Researcher: How does a nanobody grip a largely helical surface where acidic and basic side chains sit among nonpolar ones? Covering those charges costs them their water, so they need new partners. The target is a cytochrome c oxidase subunit from Pentapetalae.

Target sequence: MAEIELKTAPADFRFPTTNQTRHCFTRYIEFHRCVAAKGEESGDCGKFAKYYRSLCPGEWVEKWNEQRESGTFPGPL

Starting nanobody: EVQLVESGGGLVQPGGSLRLSCAASGRSISRDGLAWYRQAPGKGRELVAGINARGRTKYADSVKGRFTISRDNAKNTLYLQMNSLRPEDTAVYYCAADRMSPPSSLLFDEELMDYWGQGTLVTVSS

A model of the two together, with the target as the first chain:
Amino acid sequence: MAEIELKTAPADFRFPTTNQTRHCFTRYIEFHRCVAAKGEESGDCGKFAKYYRSLCPGEWVEKWNEQRESGTFPGPL
Amino acid sequence: EVQLVESGGGLVQPGGSLRLSCAASGRSISRDGLAWYRQAPGKGRELVAGINARGRTKYADSVKGRFTISRDNAKNTLYLQMNSLRPEDTAVYYCAADRMSPPSSLLFDEELMDYWGQGTLVTVSS
Repeated sequence: MAEIELKTAPADFRFPTTNQTRHCFTRYIEFHRCVAAKGEESGDCGKFAKYYRSLCPGEWVEKWNEQRESGTFPGPL
Repeated sequence: EVQLVESGGGLVQPGGSLRLSCAASGRSISRDGLAWYRQAPGKGRELVAGINARGRTKYADSVKGRFTISRDNAKNTLYLQMNSLRPEDTAVYYCAADRMSPPSSLLFDEELMDYWGQGTLVTVSS
């Protein structure tokens, strides 16, 4: 199940509508799950950072990082 | 246009000190991961120190205890205080900024840096 838990944020990524959006979002989630499991300094998570960086517009990632800090990110993180 | 401009490099004797500055313009770097890199002649570029948006730092083993990275978000500026300088510290020093990593990240990989300065030369010699 690729569904994302709904949040009260301005954007809802629960049901992505394009393959690029889905792939970008999936890699972003994978990175953060890696960090949660292995720590912020683990080099093993660097490859996931490179993946979402290659797929995602920088503006999306900046917005998502901001949403995660404020507790408004609509994803499973 | 985003620019990072380093300053403070120069010639210094072994045991001396220098303070490098990196002034950013075109965007606020307050939420960015920031790093100093250096490249000695004939060598690859290596991480010297990094500081994330939460103020946590990472240092190369070769500079621990001698160099201090810091940031002043109000001035949109990154600093590197270099003490007890050695000839092997001779290099071009670059500042870099990562806009896409989360503020808690301690990953300062070269490939993750979005913006680079043009460098400032530090020469440590008698």

Modeller: The structures and binding outcomes here are all computer predictions, not measurements. Numbering runs sequentially along each chain, without an antibody scheme.

The binder mainly uses CDR3. Its M100 lies against target R53, G58 and V61, and its P102 against target F31 and H32. Binder R27, R54 and R99 form salt bridges with target glutamates. Each candidate is made from the template, meaning the best design so far.

Researcher: Does R31N+S105R improve affinity for the target?

Modeller: No, predicted affinity drops. In the template, binder R31 in CDR1 only grazes target E66, and binder S105 grazes target E40. An arginine near that glutamate looks reasonable, but the candidate has no reliable modelled pose, so the cause is unclear. The starting design remains the template.

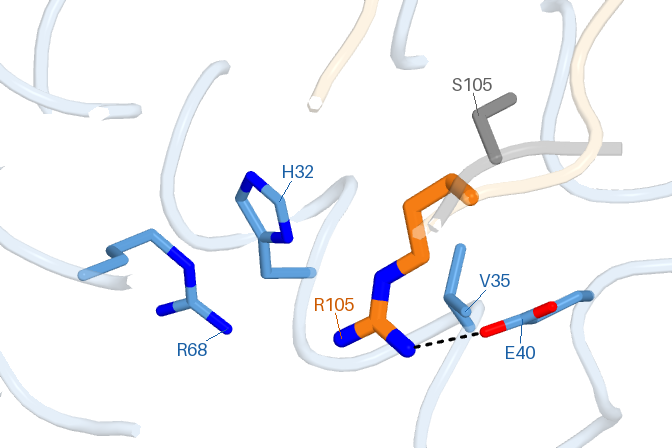
S105R is shown with the old side chain gray, the new one orange, and target H32, V35, E40 and R68 blue. In every panel, a dashed line is a polar contact in that particular model; the discussion ignores those that don't recur across predictions.

Researcher: What is the net effect of R31L+R99S+M100G?

Modeller: A net loss in predicted binding, so the template stays. Serine cannot reproduce binder R99's salt bridges to target E59 and E62, and glycine has no side chain to replace methionine's packing. Either could matter, though this candidate cannot be placed confidently on the target.

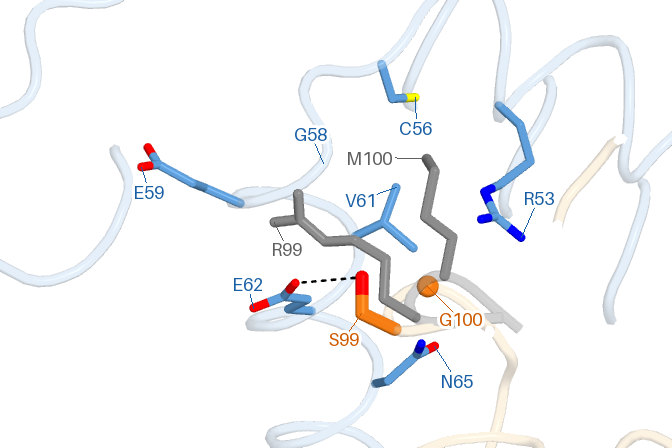
M100G and R99S are shown with target R53, G58, E59, V61 and E62.

Researcher: Should R31H+P103K+L112W be avoided?

Modeller: Not necessarily; it is predicted to be about neutral. Binder H31 has no steady contact, and K103 rests on target E69 as the proline does. Binder W112 keeps leucine's packing on target A49 and R53 but loses the backbone hydrogen bond to R53. Elsewhere, binder D114 loses its salt bridge to target R53, while binder L107 gains contact with target E41. The contacts don't explain why this evens out. The template is unchanged.

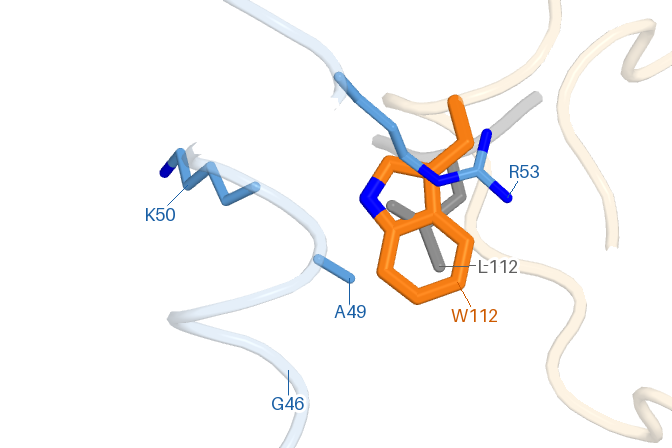
L112W is shown with target G46, A49, K50 and R53.

Researcher: Before I order A53G+S101A+P103I, does it hurt binding?

Modeller: No, it is predicted to help, and it becomes the template. Binder position 53 has no steady contact either way. Binder A101 loses serine's backbone hydrogen bond to target N65, and I103 takes over proline's contact with target E69. Among other shifts, binder D109 gains a salt bridge to target K50, and M100's backbone bond moves from target Y52 to R53. Removing a rigid proline may let the loop resettle, but no single mutation can be credited.

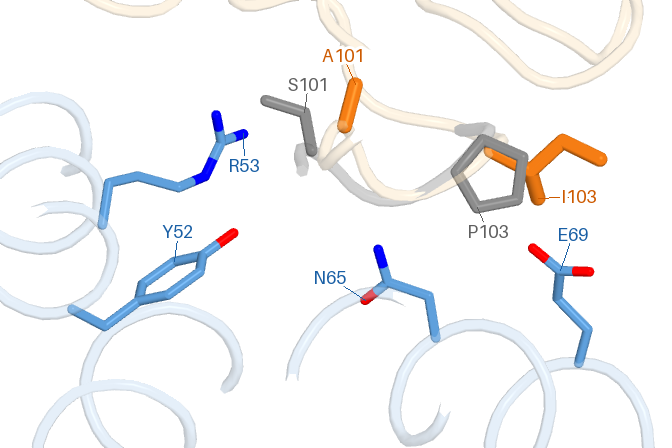
S101A and P103I are shown with target Y52, R53, N65 and E69.

Researcher: Does R31E+L107Y make the binder less effective?

Modeller: Yes, far less effective in the prediction, and it is set aside. In this template, binder R31 pairs with target E69, and binder L107 rests on target F31. Glutamate would bring like charges together, and tyrosine may crowd the leucine's spot. Without a dependable pose, both remain inferences.

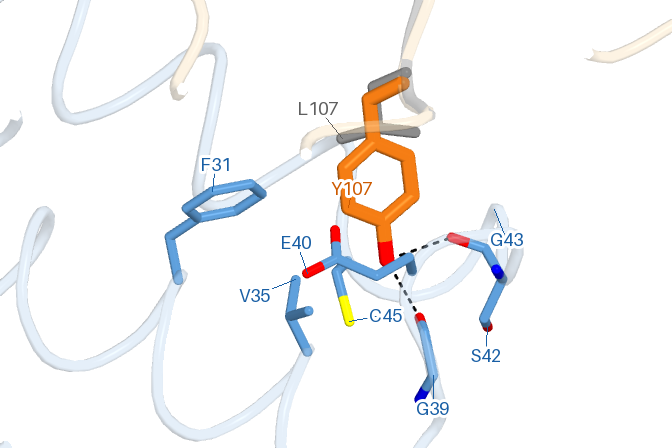
L107Y is shown with target F31, V35, E40 and C45.

Researcher: Can you tell me whether L107N+L112F improves affinity?

Modeller: Yes, predicted affinity improves, making this the template. Binder N107 gives up leucine's contact with target F31 and just brushes E40. Binder F112 covers target A49, K50 and R53, as the leucine does; its broad ring may better suit the hydrocarbon stems of the lysine and arginine. Binder R31 also gains a salt bridge to target E66, so the benefit need not be local.

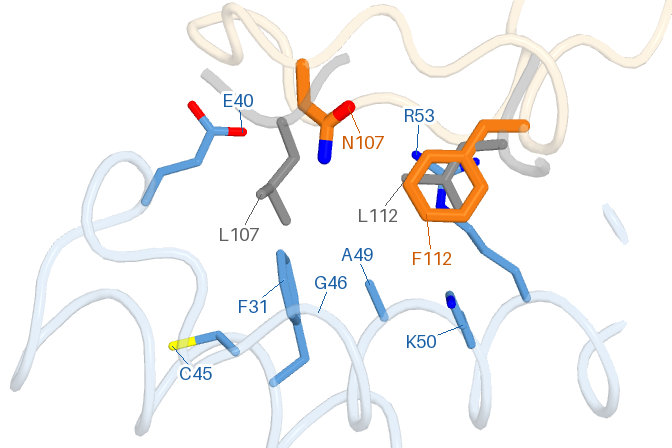
L112F and L107N are shown with target F31, E40, A49, K50 and R53.

Researcher: What is the net effect of R99T+M100Q+A101M?

Modeller: A large loss in computed binding, so the template stands. Binder T99 lacks arginine's salt bridge to target E62, and binder R27 loses its own as well. Polar Q100 keeps the backbone bond to target N65 and the contact with G58, but lets go of R53 and V61. Binder M101 loses alanine's backbone bond to target N65. Shedding both charge pairing and nonpolar packing probably outweighs the contacts gained further along the loop.

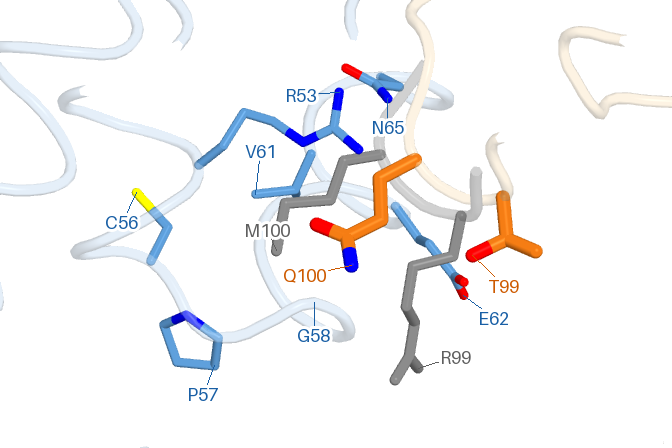
M100Q and R99T are shown with target R53, G58, V61, E62 and N65.

Researcher: Should M100H+A101V+I103F be avoided?

Modeller: Yes, predicted binding drops sharply, and no trustworthy pose emerges. In the template, this stretch runs from target R53 and V61 past N65 to E69. A polar ring, a branched side chain and a large aromatic may not fit there together. None is kept.

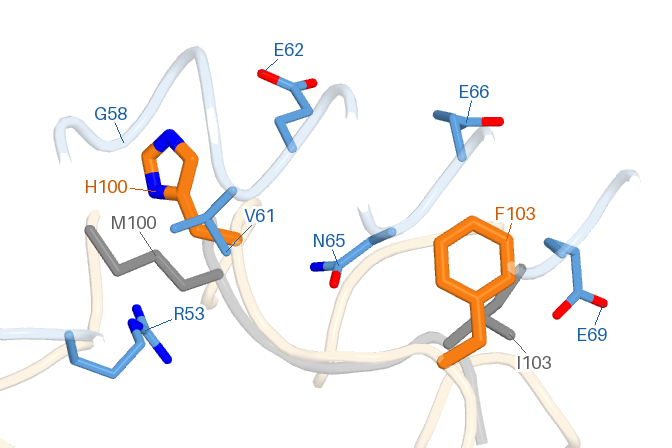
M100H and I103F are shown with target R53, V61, N65, E66 and E69.

Researcher: Before A101S+I103P+E111D goes on the order sheet, does it hurt binding?

Modeller: Yes, modelled binding suffers, so the template holds. Two mutations restore starting residues: binder S101 adds a hydrogen bond to target R53, and P103 still meets target E69. Binder D111 loses glutamate's salt bridge to target K50, perhaps because it is one carbon shorter. Binder S105 and L106 also lose their hydrogen bonds to target E40.

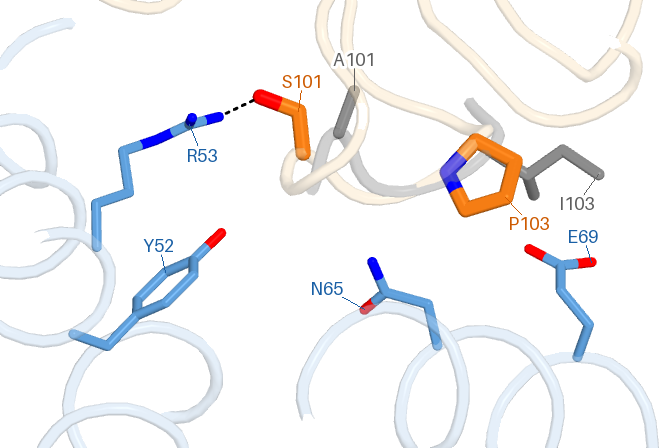
A101S and I103P are shown with target Y52, R53, N65 and E69.

Researcher: Does R27Y+R99N+P102I render the binder less effective?

Modeller: Yes, it is predicted to be much less effective, and it is dropped. Both binder arginines that pair with target E62 become neutral, and the proline against target H32 is replaced. Lost charge pairing and an altered loop shape are plausible causes, but the pose is too uncertain to tell.

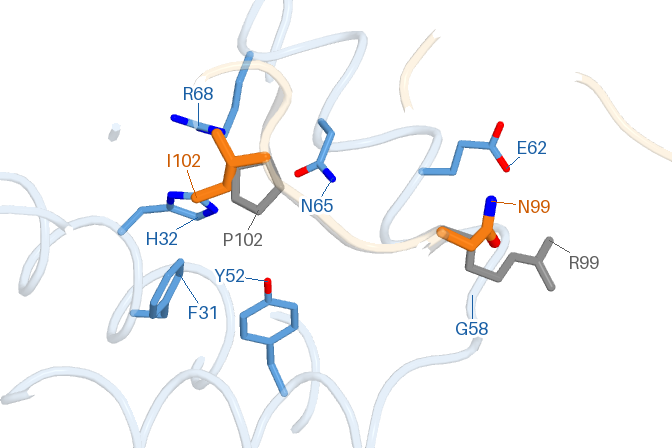
P102I and R99N are shown with target F31, H32, G58 and E62.

Researcher: Does S28T+R31T+D32W improve affinity?

Modeller: Yes, computed affinity improves, and this becomes the template. Binder position 28 has no steady contact before or after. Binder T31 gives up arginine's salt bridges to target E66 and E69, while binder R54 picks up E69. Binder W32 lies against target E62 and hydrogen-bonds to it, where the aspartate has no steady contact. Swapping a negative charge for a large ring that can donate a hydrogen bond plausibly suits this acidic patch, though its effect is not isolated.

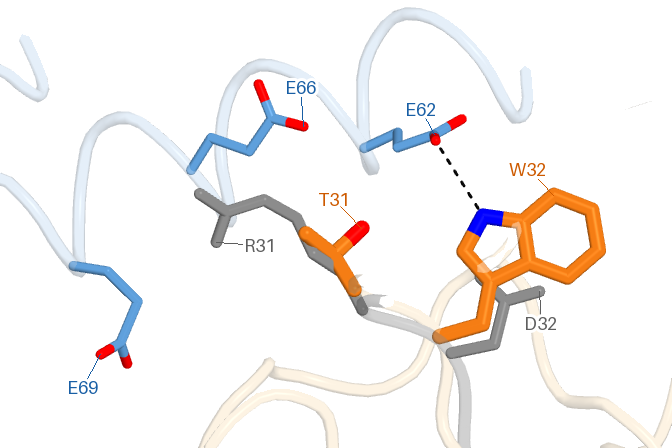
R31T and D32W are shown with target E62, E66 and E69.

Researcher: What does M100Y+S105F do to binding overall?

Modeller: The prediction is a net loss, so neither is kept. Binder Y100 retains methionine's contacts, adding packing on target Y52 and hydrogen bonds to the backbone of target C56 and G58. Binder F105 trades serine's hydrogen bond to target E40 for packing on target F31, V35 and E40. The added contacts don't explain a loss; covering that carboxylate while removing a polar partner might.

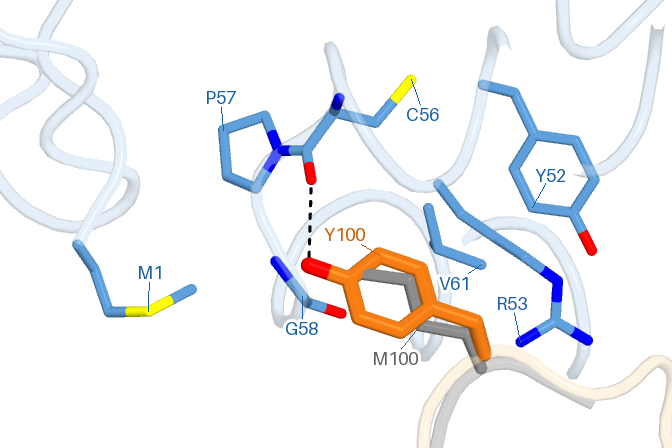
M100Y is shown with target Y52, R53, C56, G58 and V61.

Researcher: Should I avoid T31S+M100F+I103P?

Modeller: Yes, expected binding falls steeply, and the template stays. Binder F100 touches target G58 and E62 but leaves R53 and V61. Binder P103 meets only target E69, whereas isoleucine now spans N65, E66 and E69. In CDR1, S31 loses threonine's light contacts and W32 loses its hold on target E62. The binder seems to sit less snugly along this helix.

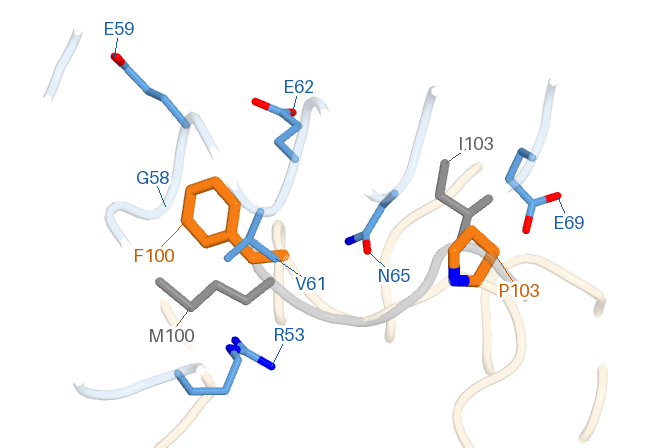
M100F and I103P are shown with target R53, G58, V61, E62, N65 and E69.

Researcher: Before I order L106R+E111R, is binding hurt?

Modeller: No, it is essentially neutral in the prediction, and the template is unchanged. Binder position 106 bonds to target E40 through its backbone, which arginine preserves. Binder R111 loses the salt bridge to target K50, suggesting that this pair is dispensable or that the other mutation compensates.

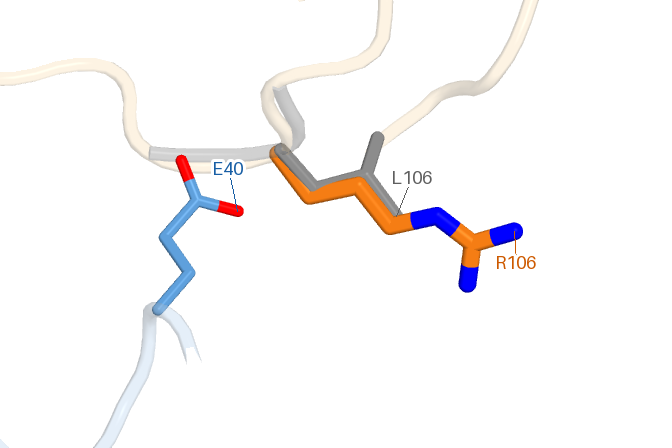
L106R is shown with target E40.

Researcher: Does T31S+P102L+E111D leave the binder less effective?

Modeller: Yes, far less effective as modelled, so it is not kept. Binder S31 still grazes target E62 and E66, and L102 still meets target F31 and H32. Binder D111 loses the bridge to target K50, but the previous candidate tolerates that loss. Binder L106 also loses its backbone bond to target E40. I suspect proline's ring holds the loop in a useful shape, though these modest contact changes don't establish it.

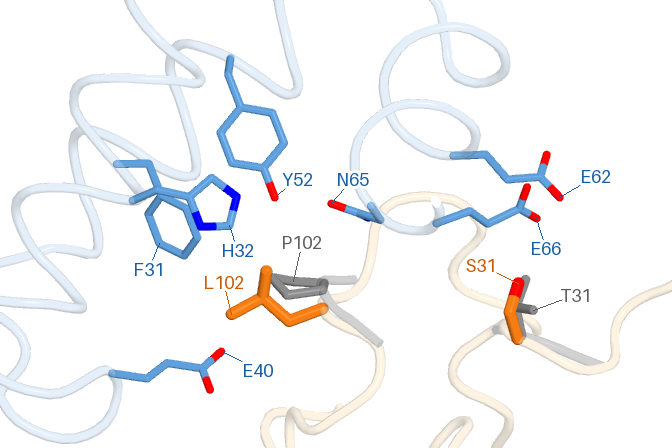
P102L and T31S are shown with target F31, H32, E40, E62 and E66.

Researcher: Would W32R+R99H+M100W improve affinity?

Modeller: No, predicted affinity drops greatly, with no credible pose. The candidate replaces two binder residues that engage target E62, and histidine, mostly uncharged, is a poor stand-in for arginine. Tryptophan may also fit badly where flexible methionine lies across target R53, G58 and V61. The template stands.

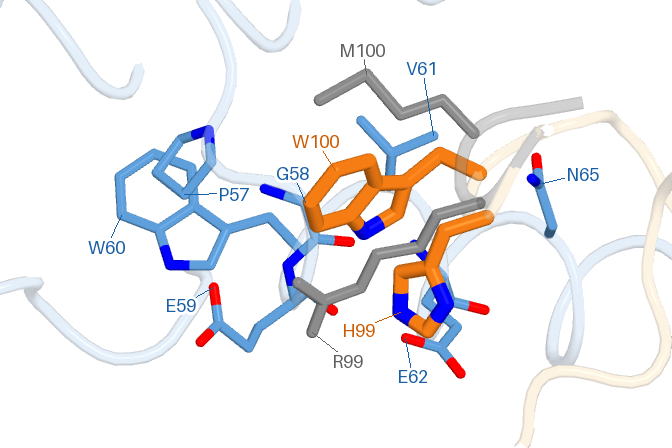
M100W and R99H, laid onto the template's pose, are shown with target G58, E59, V61, E62 and N65.

Researcher: Which design is best overall?

Modeller: The one combining A53G+S101A+P103I, L107N+L112F and S28T+R31T+D32W. Its predicted binding is far better than the starting design's, and its interface is modelled with moderate confidence.

Final sequence: EVQLVESGGGLVQPGGSLRLSCAASGRTISTWGLAWYRQAPGKGRELVAGINGRGRTKYADSVKGRFTISRDNAKNTLYLQMNSLRPEDTAVYYCAADRMAPISSLNFDEEFMDYWGQGTLVTVSS

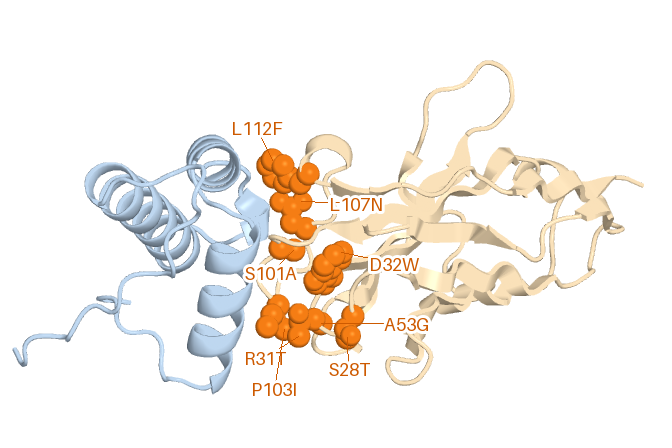
The final complex is shown with the target pale blue, the binder pale orange, and side chains that differ from the start as orange spheres.

Researcher: What does this target want from a binder?

Modeller: The predictions favor a CDR3 built around R99, M100 and P102: a positive charge for target E62, a flexible nonpolar chain across target R53, G58 and V61, and a rigid ring against target F31 and H32. Every candidate replacing any of these fares worse, though always with other mutations present.

Around that core, they favor binder W32 and R27 at target E62, binder I103 and R54 at target E69, and aromatic F112 over target A49, K50 and R53. Small A101 bonds to target N65 through its backbone, and polar S105 and N107 sit by target E40. Binder positions 106 and 111 look more tolerant, accepting arginine together.

They argue against removing the arginines that face target E62, putting a negative charge at binder position 31, or returning proline to binder position 103. They also discourage glycine, polar or aromatic replacements for binder M100, even when a larger side chain makes more contacts.